# Fitting a Nanobody to the Helices of a Bacterial Methyltransferase

Leucine, valine and alanine side chains offer no hydrogen bonds to steer a partner, so a surface rich in them has to be recognized largely by shape, while any polar groups nearby need either partners or water. That was the problem posed by a mostly helical site on the bacterial demethylmenaquinone methyltransferase / 2-methoxy-6-polyprenyl-1,4-benzoquinol methylase. The binder was a nanobody of 122 residues.

Target sequence: MTSRGNGMSDGDRSYWDKHAKNYDRSMALLGRPIPRMVELAGEATRGLGRVLEVAAGTGLVTPALASGAAEVIATDYSAAMVAALERRVRDAGVTNVRCEQADLYALRFDEETFDAVVAANVLHLVPDLPGALAALRRVLKPGGRVIVPTYCHDETALSWLVSRALAVTGFPGHRRFTAKSLQQAVEDAGVRVTRTETLRGLIPIGYVEGTFAGADE

Starting nanobody: QVQLVETGGGLVQPGGSLRLSCTASGYSFDEYLDNWVRQAPGKGLEWLSGILGGTDAAYYVDSVKGRFTISRDNAKNTLYLQMNSLQPDDTAVYFCARLELDESGAPQLLYWGQGTQVTVSS

Predicted structure:
Amino acid sequence: MTSRGNGMSDGDRSYWDKHAKNYDRSMALLGRPIPRMVELAGEATRGLGRVLEVAAGTGLVTPALASGAAEVIATDYSAAMVAALERRVRDAGVTNVRCEQADLYALRFDEETFDAVVAANVLHLVPDLPGALAALRRVLKPGGRVIVPTYCHDETALSWLVSRALAVTGFPGHRRFTAKSLQQAVEDAGVRVTRTETLRGLIPIGYVEGTFAGADE
Amino acid sequence: QVQLVETGGGLVQPGGSLRLSCTASGYSFDEYLDNWVRQAPGKGLEWLSGILGGTDAAYYVDSVKGRFTISRDNAKNTLYLQMNSLQPDDTAVYFCARLELDESGAPQLLYWGQGTQVTVSS
């Protein structure tokens, strides 16, 4: 059977069947960390008032945050990413999200504005990790939650190799965390970690959630 | 598209040796990581070893370290796995898999061969 008129033939179907097997086998070996990350972030913000998401990208996590929080402000440094984020929010029919271009290091929100801040898959890329976490702390209410799932390139032997291969190709640097060293770095920045989970993937994600410890309390 | 074909599987006695080959053809990115993965009967996939293209940098899981050696012949575009001191629990289908890397850090794809059966039986 061939799909003439639509450009699909038996040879084309065999090609796509082989790609489906490649994909399934790859996922069986590697895991799929993103769906679990999205679920955890949504759980962490359920029932909260105002949630800030920084470095939201195209909004992979944003709808899950919006389903549980009263309001989400989702930001990204890139105007192109904000446009894609707006499209995802609109297409999902989500009405409690405001999308905005913002620099994580120069957030224009008042102190102690948000019940939670979410920064998914960004800490391995920021030039100043303590400074990034301090910026999040400033806009977070006392006792508010910080949620920072982060790629952990040193967590498995395969991810370790992938990270080194990227360095050989001249790919710009990134921090290489294990789940343990990510937790330590976040704690060193003043976060009392309340939940972690290591999510399997080609590059695993360390899920980290906590609150900022009040030194002046 | 890169195409991978494994050869060299078969029946071998415990303590024996076998060398698997994986020949790559077709288009591929310049940067890649070649891997050996196996699947024992009724079990999941197990990554065994990887080698970075264009280098001798290789890594192995503990269970095969010292017994298995991954290598490449770049002129033949062929990946090898030398397997020594084979035991019955090494019985599996062995796959080669190529992880293509690009400069953007976009999601990498694993391309798999068809697999070759290795059976270690007394």
């Amino acid at each position: 059977m061939t799909s003439r008129g639509n450009g699909m033939s038996d040879g084309d179907r065999s090609y796509w069947d082989k790609h489906a097997k490649n994909y399934d086998r790859s996922m069986a070996l590697l895991g799929r960390p993103i769906p679990r990350m999205v679920e955890l972030a949504g759980e962490a913000t359920r029932g909260l008032g105002r949630v800030l998401e920084v470095a939201a990208g195209t909004g992979l996590v944003t709808p899950a945050l919006a389903s549980g929080a009263a309001e989400v402000i989702a930001t990204d440094y890139s105007a192109a990413m904000v446009a894609a984020l707006e499209r995802r929010v609109r297409d999902a029919g989500v009405t409690n999200v405001r999308c905005e271009q913002a620099d994580l290091y120069a957030l224009r929100f008042d102190e102690e504005t948000f019940d939670a801040v979410v920064a998914a898959n960004v800490l391995h890329l920021v030039p100043d990790l303590p400074g990034a976490l301090a910026a999040l702390r400033r806009v977070l209410k006392p006792g508010g939650r910080v949620i920072v799932p982060t790629y952990c390139h040193d967590e498995t032997a395969l991810s370790w190799l992938v990270s080194r291969a990227l360095a050989v190709t001249g790919f710009p640097g990134h921090r290489r965390f294990t789940a343990k060293s990510l937790q330590q770095a976040v704690e060193d920045a003043g976060v009392r970690v309340t939940r972690t989970e290591t999510l399997r993937g080609l590059i695993p994600i360390g899920y980290v959630e906590g609150t900022f410890a009040g030194a002046d309390e | 598209q890169v195409q991978l074909v494994e050869t060299g599987g078969g029946l071998v006695q415990p303590g024996g040796s076998l060398r698997l080959s994986c020949t790559a053809s077709g288009y591929s990115f310049d940067e890649y990581l070649d891997n050996w993965v196996r699947q024992a009967p009724g079990k999941g996939l197990e990554w065994l070893s990887g080698i970075l293209g264009g280098t001798d940098a290789a890594y192995y899981v503990d269970s095969v370290k010292g017994r298995f050696t991954i290598s490449r012949d770049n002129a033949k575009n062929t990946l090898y796995l030398q397997m020594n001191s084979l035991q019955p629990d090494d019985t599996a289908v062995y796959f080669c898999a190529r992880l293509e890397l690009d400069e953007s850090g976009a999601p990498q794809l694993l391309y798999w061969g068809q697999g070759t059966q290795v059976t270690v039986s007394s």

All structures and binding effects were computed rather than measured, and may be mistaken. Numbering is sequential along each chain, not by an antibody scheme, and residues belong to the binder unless marked as the target's.

In the starting model, framework residues V37, L45, F95 and W112 lay against the helix bearing target R25 and L29. L33, W47, L52 and Y59 covered a second helical stretch, from target A157 to A165. Each step made one or two swaps in the running best.

## Step 1: L33I

Predicted binding improved with L33I. This CDR1 residue rested against target L161 and V162 both before and after the swap, so the contacts did not explain the gain. Isoleucine branches closer to the backbone and may have fitted the same nonpolar patch more snugly. I33 was carried forward.

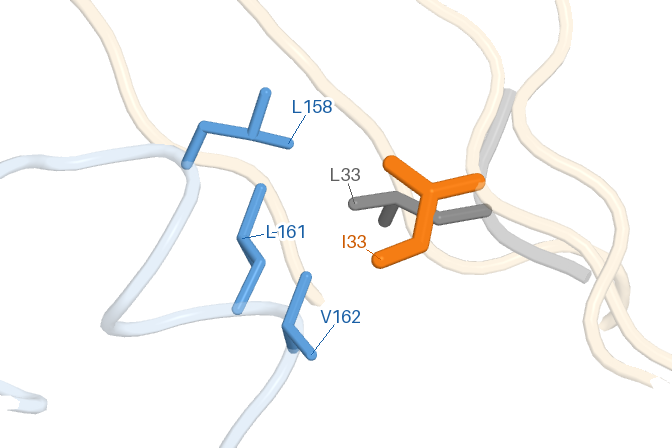
L33I beside target L158, L161 and V162, with the old side chain in gray, the new one in orange and target residues in blue. The close-ups each come from a single predicted structure, whose polar contacts are dashed; some don't hold up in repeat predictions, and the text doesn't count them.

## Step 2: L110S

Relative to the running best, L110S made the nanobody a far poorer predicted binder. In CDR3, L110 had touched target L30 and hydrogen-bonded through its backbone to target S26. The serine variant could not be placed reliably on the target. Serine retains the backbone groups, so the smaller side chain may have left this segment poorly positioned. The swap was dropped.

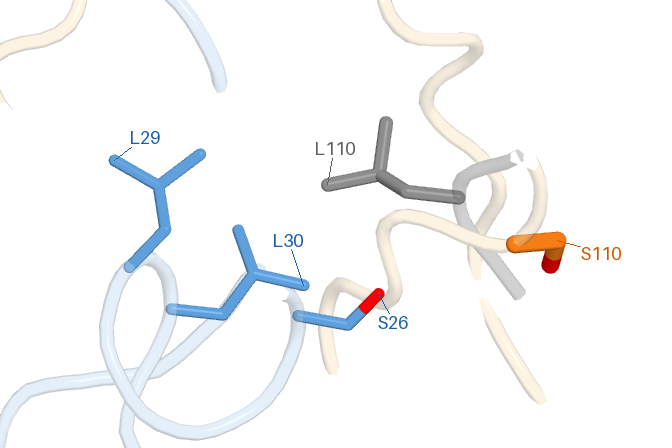
L110S laid onto the earlier design's pose, near target S26, L29 and L30.

## Step 3: I33G and L110H

The variant with I33G and L110H was predicted to bind far less tightly than the running best, and was discarded. Glycine removed the side chain that had met target L161 and V162, while histidine replaced the leucine beside target L30. No dependable binding geometry emerged. Disturbing both helical contacts at once was a plausible cause, but the blame could not be divided.

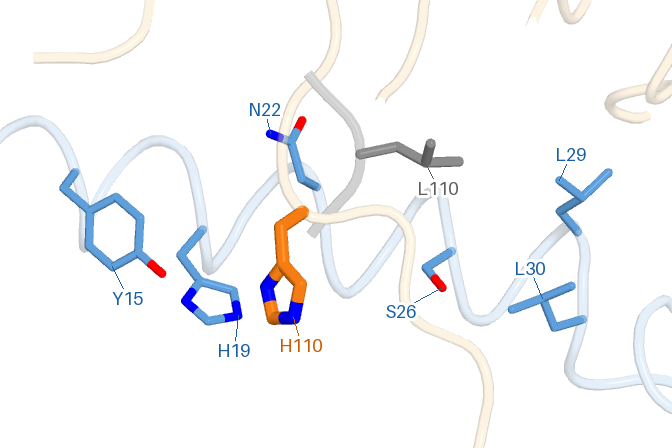
L110H with target residues including H19, N22, S26 and L30.

## Step 4: E31T and A57E

E31T with A57E proved a winner for predicted binding. In CDR1, E31 had touched target T169, and the shorter threonine met target A165 as well. In CDR2, A57 had only grazed target L161, whereas glutamate formed a salt bridge with target R164. Elsewhere, L109 gained contact with target S26, and P107 left target L202.

The pair in effect moved a negative charge from an uncharged patch to a positive partner. That made chemical sense, although neither swap was tested alone. Both were kept.

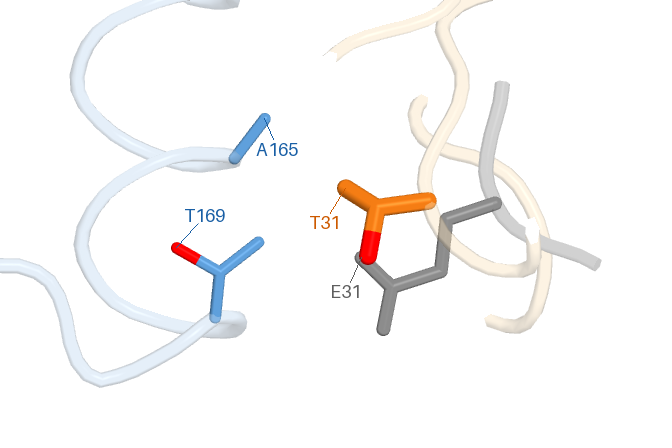
E31T beside target A165 and T169.

## Step 5: L110Q

Modelled binding improved with L110Q, which joined the running best. Glutamine gave up the leucine's backbone hydrogen bond to target S26 and its contact with target L30, and merely brushed target H19 and N22. However, Y59 gained a hydrogen bond to target W160, and L99 settled against target V162.

In the new model, neighboring L109 made the backbone bond to target S26 and lay against target S26, L29 and L30. The loop appeared to have slipped along, with one leucine inheriting the other's role and glutamine facing more polar surroundings. Why serine had not allowed the same arrangement remained unclear.

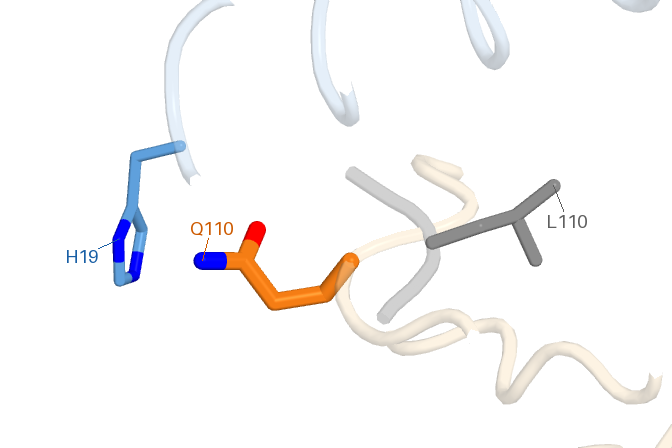
L110Q near target H19, with the old binder laid onto the new pose.

## Step 6: L109H

L109H made the nanobody a much poorer predicted binder than the running best, and was rejected. Histidine kept neither the leucine's packing nor its backbone bond to target S26, and found no lasting contact of its own. The whole nanobody shifted, parting I33 from target A165 and breaking the bond between Y59 and target W160. A flat, polar ring was probably a poor match for target L29 and L30.

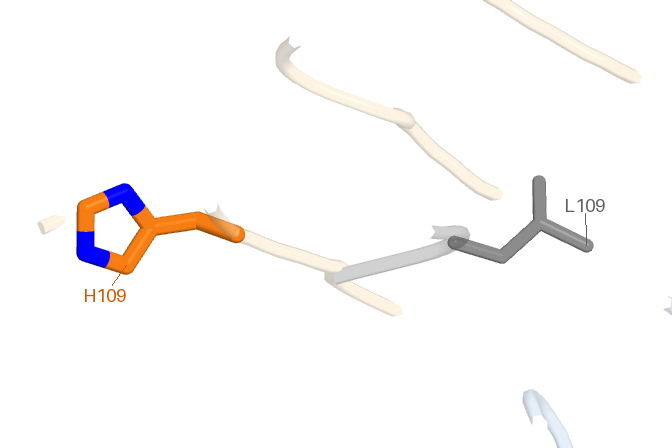
L109H, with the old binder laid onto the new pose and no target residue close enough to be drawn.

## Step 7: Y59R and L109V

The variant carrying Y59R and L109V was expected to bind less tightly than the running best. Arginine still lay along target A157, W160 and L161, but lacked the tyrosine's hydrogen bond to target W160. Valine made no stable target contact, perhaps because it was too short, and Q110 now hydrogen-bonded to target S26. Either swap could have caused the decline, and neither was retained.

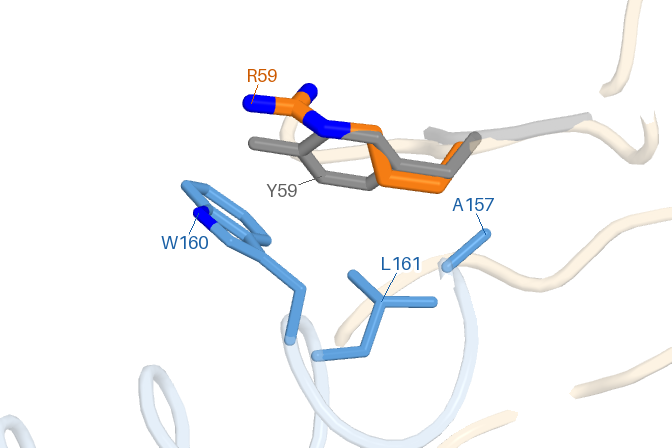
Y59R beside target A157, W160 and L161.

## Step 8: G50F and Y111P

G50F with Y111P lost heavily in predicted binding. G50 had scarcely reached target L161, and Y111 had only skimmed target N22. The new phenylalanine met target L158, while proline found no steady partner. The nanobody moved, separating T31 from target A165 and T169, and I33 from target L161.

The ring may have acted as a wedge, or proline may have distorted the end of CDR3. Both swaps were set aside.

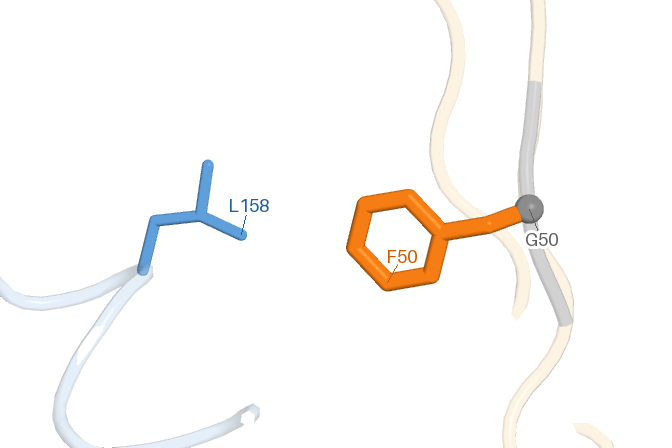
G50F near target L158, with the old binder laid onto the new pose.

## Step 9: L109I

Computed binding worsened sharply with L109I. Isoleucine preserved the backbone bond to target S26 and the contact with target L30, but no longer packed against target S26 or L29. Farther away, T31 lost target A165. Since the two isomers share size and nonpolar character, the result suggested that this position depended on where the side chain branched. L109 stayed.

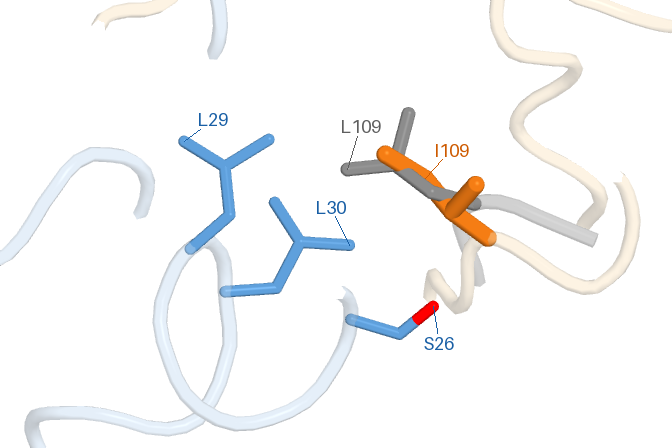
L109I beside target S26, L29 and L30.

## Step 10: T31V and Q108F

Relative to the running best, T31V with Q108F gave a roughly equivalent predicted binder. Valine, close to threonine in shape, kept target A165 and T169 and added target V168. Phenylalanine lay against target Y23 and S26, which glutamine had only brushed along with target L30. The added nonpolar contact brought no evident benefit, though opposing effects could have cancelled. The running best was unchanged.

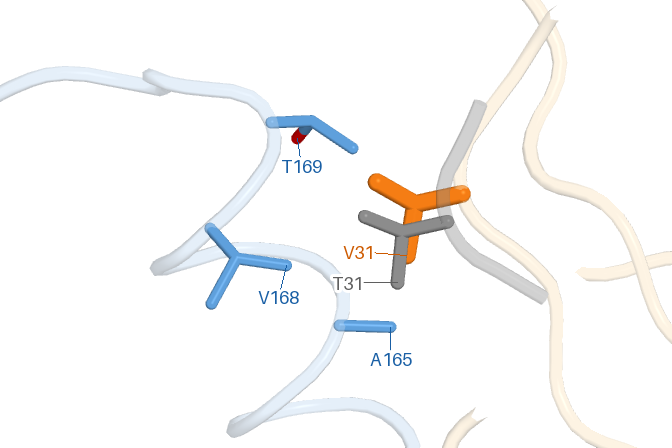
T31V beside target A165, V168 and T169.

## Step 11: L99I and G105M

The variant with L99I and G105M was predicted to bind more weakly than the running best, and was not kept. Residue 99 moved from target V162 to target L202. Methionine rested on target L166, which glycine had hardly reached, but L101 lost that same partner, suggesting that one contact had simply displaced another. W47 also left target L202, and Y59 lost its bond to target W160. The effects of the two swaps could not be separated.

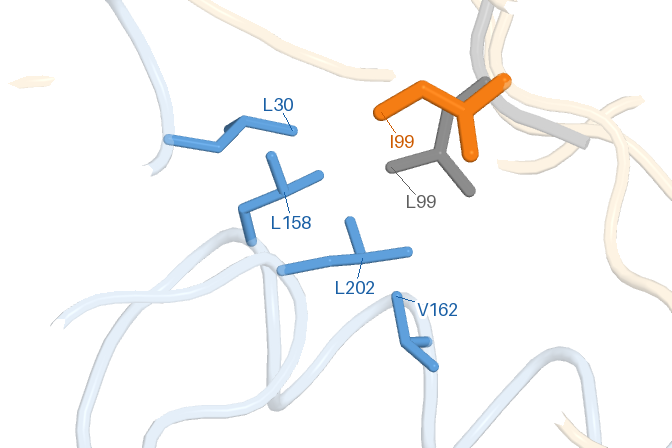
L99I among target L30, L158, V162 and L202.

## Step 12: N35L and Y59F

N35L with Y59F was a loser for predicted binding, by a wide margin. N35 had lightly touched target L158, and Y59 had both packed against and hydrogen-bonded to target W160. The variant had no trustworthy placement, so its contacts could not be read. Removing the tyrosine hydroxyl may have mattered, as may putting a bulkier, nonpolar residue at position 35. Both swaps were dropped.

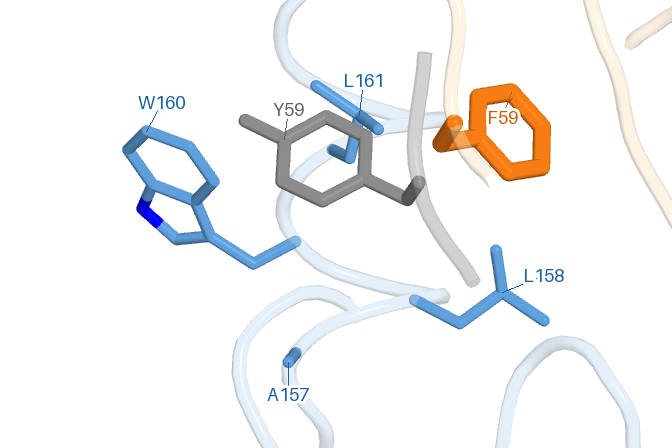
Y59F with target A157, L158, W160 and L161.

## Step 13: P107Y

Predicted binding worsened with P107Y. Tyrosine retained the proline's contacts with target V162 and I203, added target Y151, and hydrogen-bonded to target H153. Meanwhile, the bond from Y59 to target W160 disappeared. Proline restricts the backbone, and its shaping of CDR3 may have been worth more than the new contacts. P107 remained.

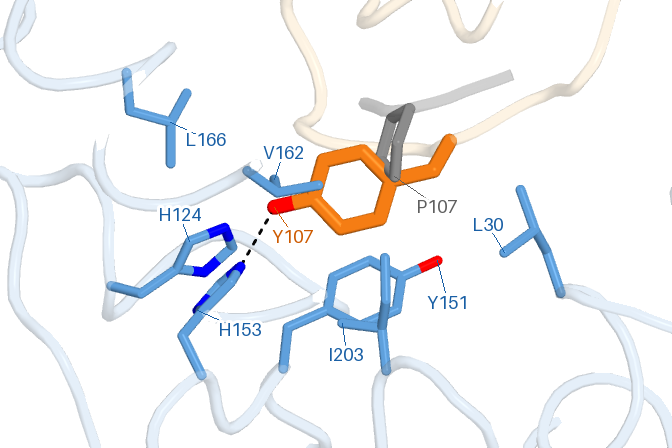
P107Y among target residues including Y151, H153, V162 and I203.

## Step 14: L101V and L109W

Compared with the running best, L101V with L109W produced a far poorer predicted binder, which was discarded. Valine kept the contacts of L101 with target A165 and L166. Tryptophan abandoned target S26, L29 and L30 for target H19, losing the backbone bond as well. The earlier results at position 109 made the large ring the likelier cause, although a cost from valine could not be excluded.

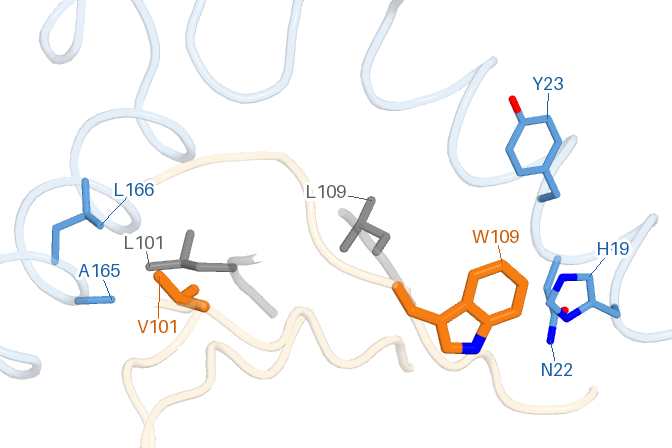
L109W and L101V with target H19, N22, Y23, A165 and L166, the old binder laid onto the new pose.

## Step 15: L52D and L99I

The variant bearing L52D and L99I was computed to bind less tightly than the running best. L52 had lain against target R164 and A165, whereas aspartate only grazed the alanine. Isoleucine at position 99 again left target V162, this time for target L158.

E57 also lost its salt bridge to target R164, so a second carboxylate nearby may have upset the existing pair. L99I could equally have contributed, and neither swap was kept.

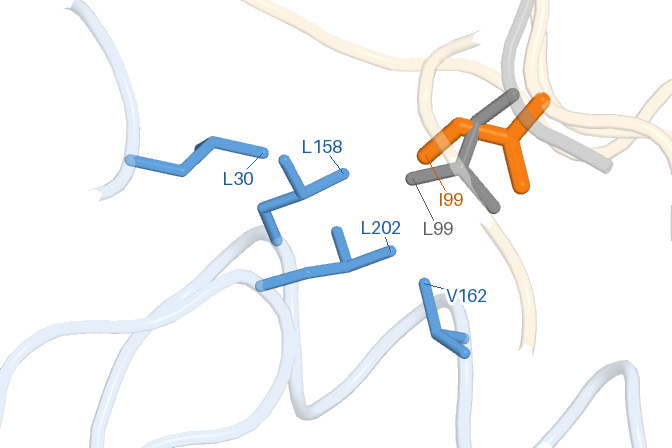
L99I with target L30, L158, V162 and L202.

## The design with E31T, L33I, A57E and L110Q

The overall best was the design reached in step 5. It was predicted to bind far better than the starting nanobody, and its interface was modelled with confidence.

Final sequence: QVQLVETGGGLVQPGGSLRLSCTASGYSFDTYIDNWVRQAPGKGLEWLSGILGGTDEAYYVDSVKGRFTISRDNAKNTLYLQMNSLQPDDTAVYFCARLELDESGAPQLQYWGQGTQVTVSS

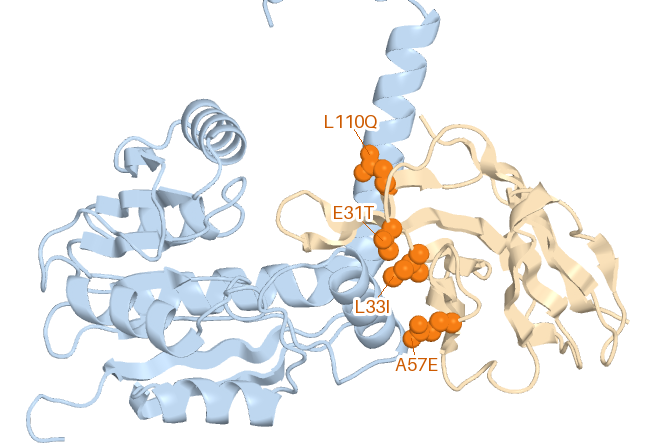
The whole final complex, with the target in pale blue, the binder in pale orange and the side chains changed by E31T, L33I, A57E and L110Q as orange spheres.

On the helix bearing target S26, L29 and L30, the predictions favored leucine at binder position 109, with its backbone bonded to the serine. Glutamine suited adjacent position 110, and the unaltered framework residues V37, L45, F95 and W112 covered the surface around target R25 and L29.

Along target A157 to T169, they favored isoleucine at binder position 33 and a small branched residue at 31, supported by nonpolar W47, L52, L99, L101 and P107. The preferred polar partners were glutamate at 57 for target R164 and tyrosine at 59 for target W160, although positions 31, 57 and 59 were only ever changed in paired swaps.

The predictions argued against replacing L109, even with its isomer, and against serine at 110 or tyrosine at 107. Less directly, they discouraged glycine at 33, bulk at 35 or 50, an acid at 52, isoleucine at 99 and proline at 111. Overall, they favored nonpolar side chains of matching shape, flanked by well-placed polar partners, over simply adding more contact.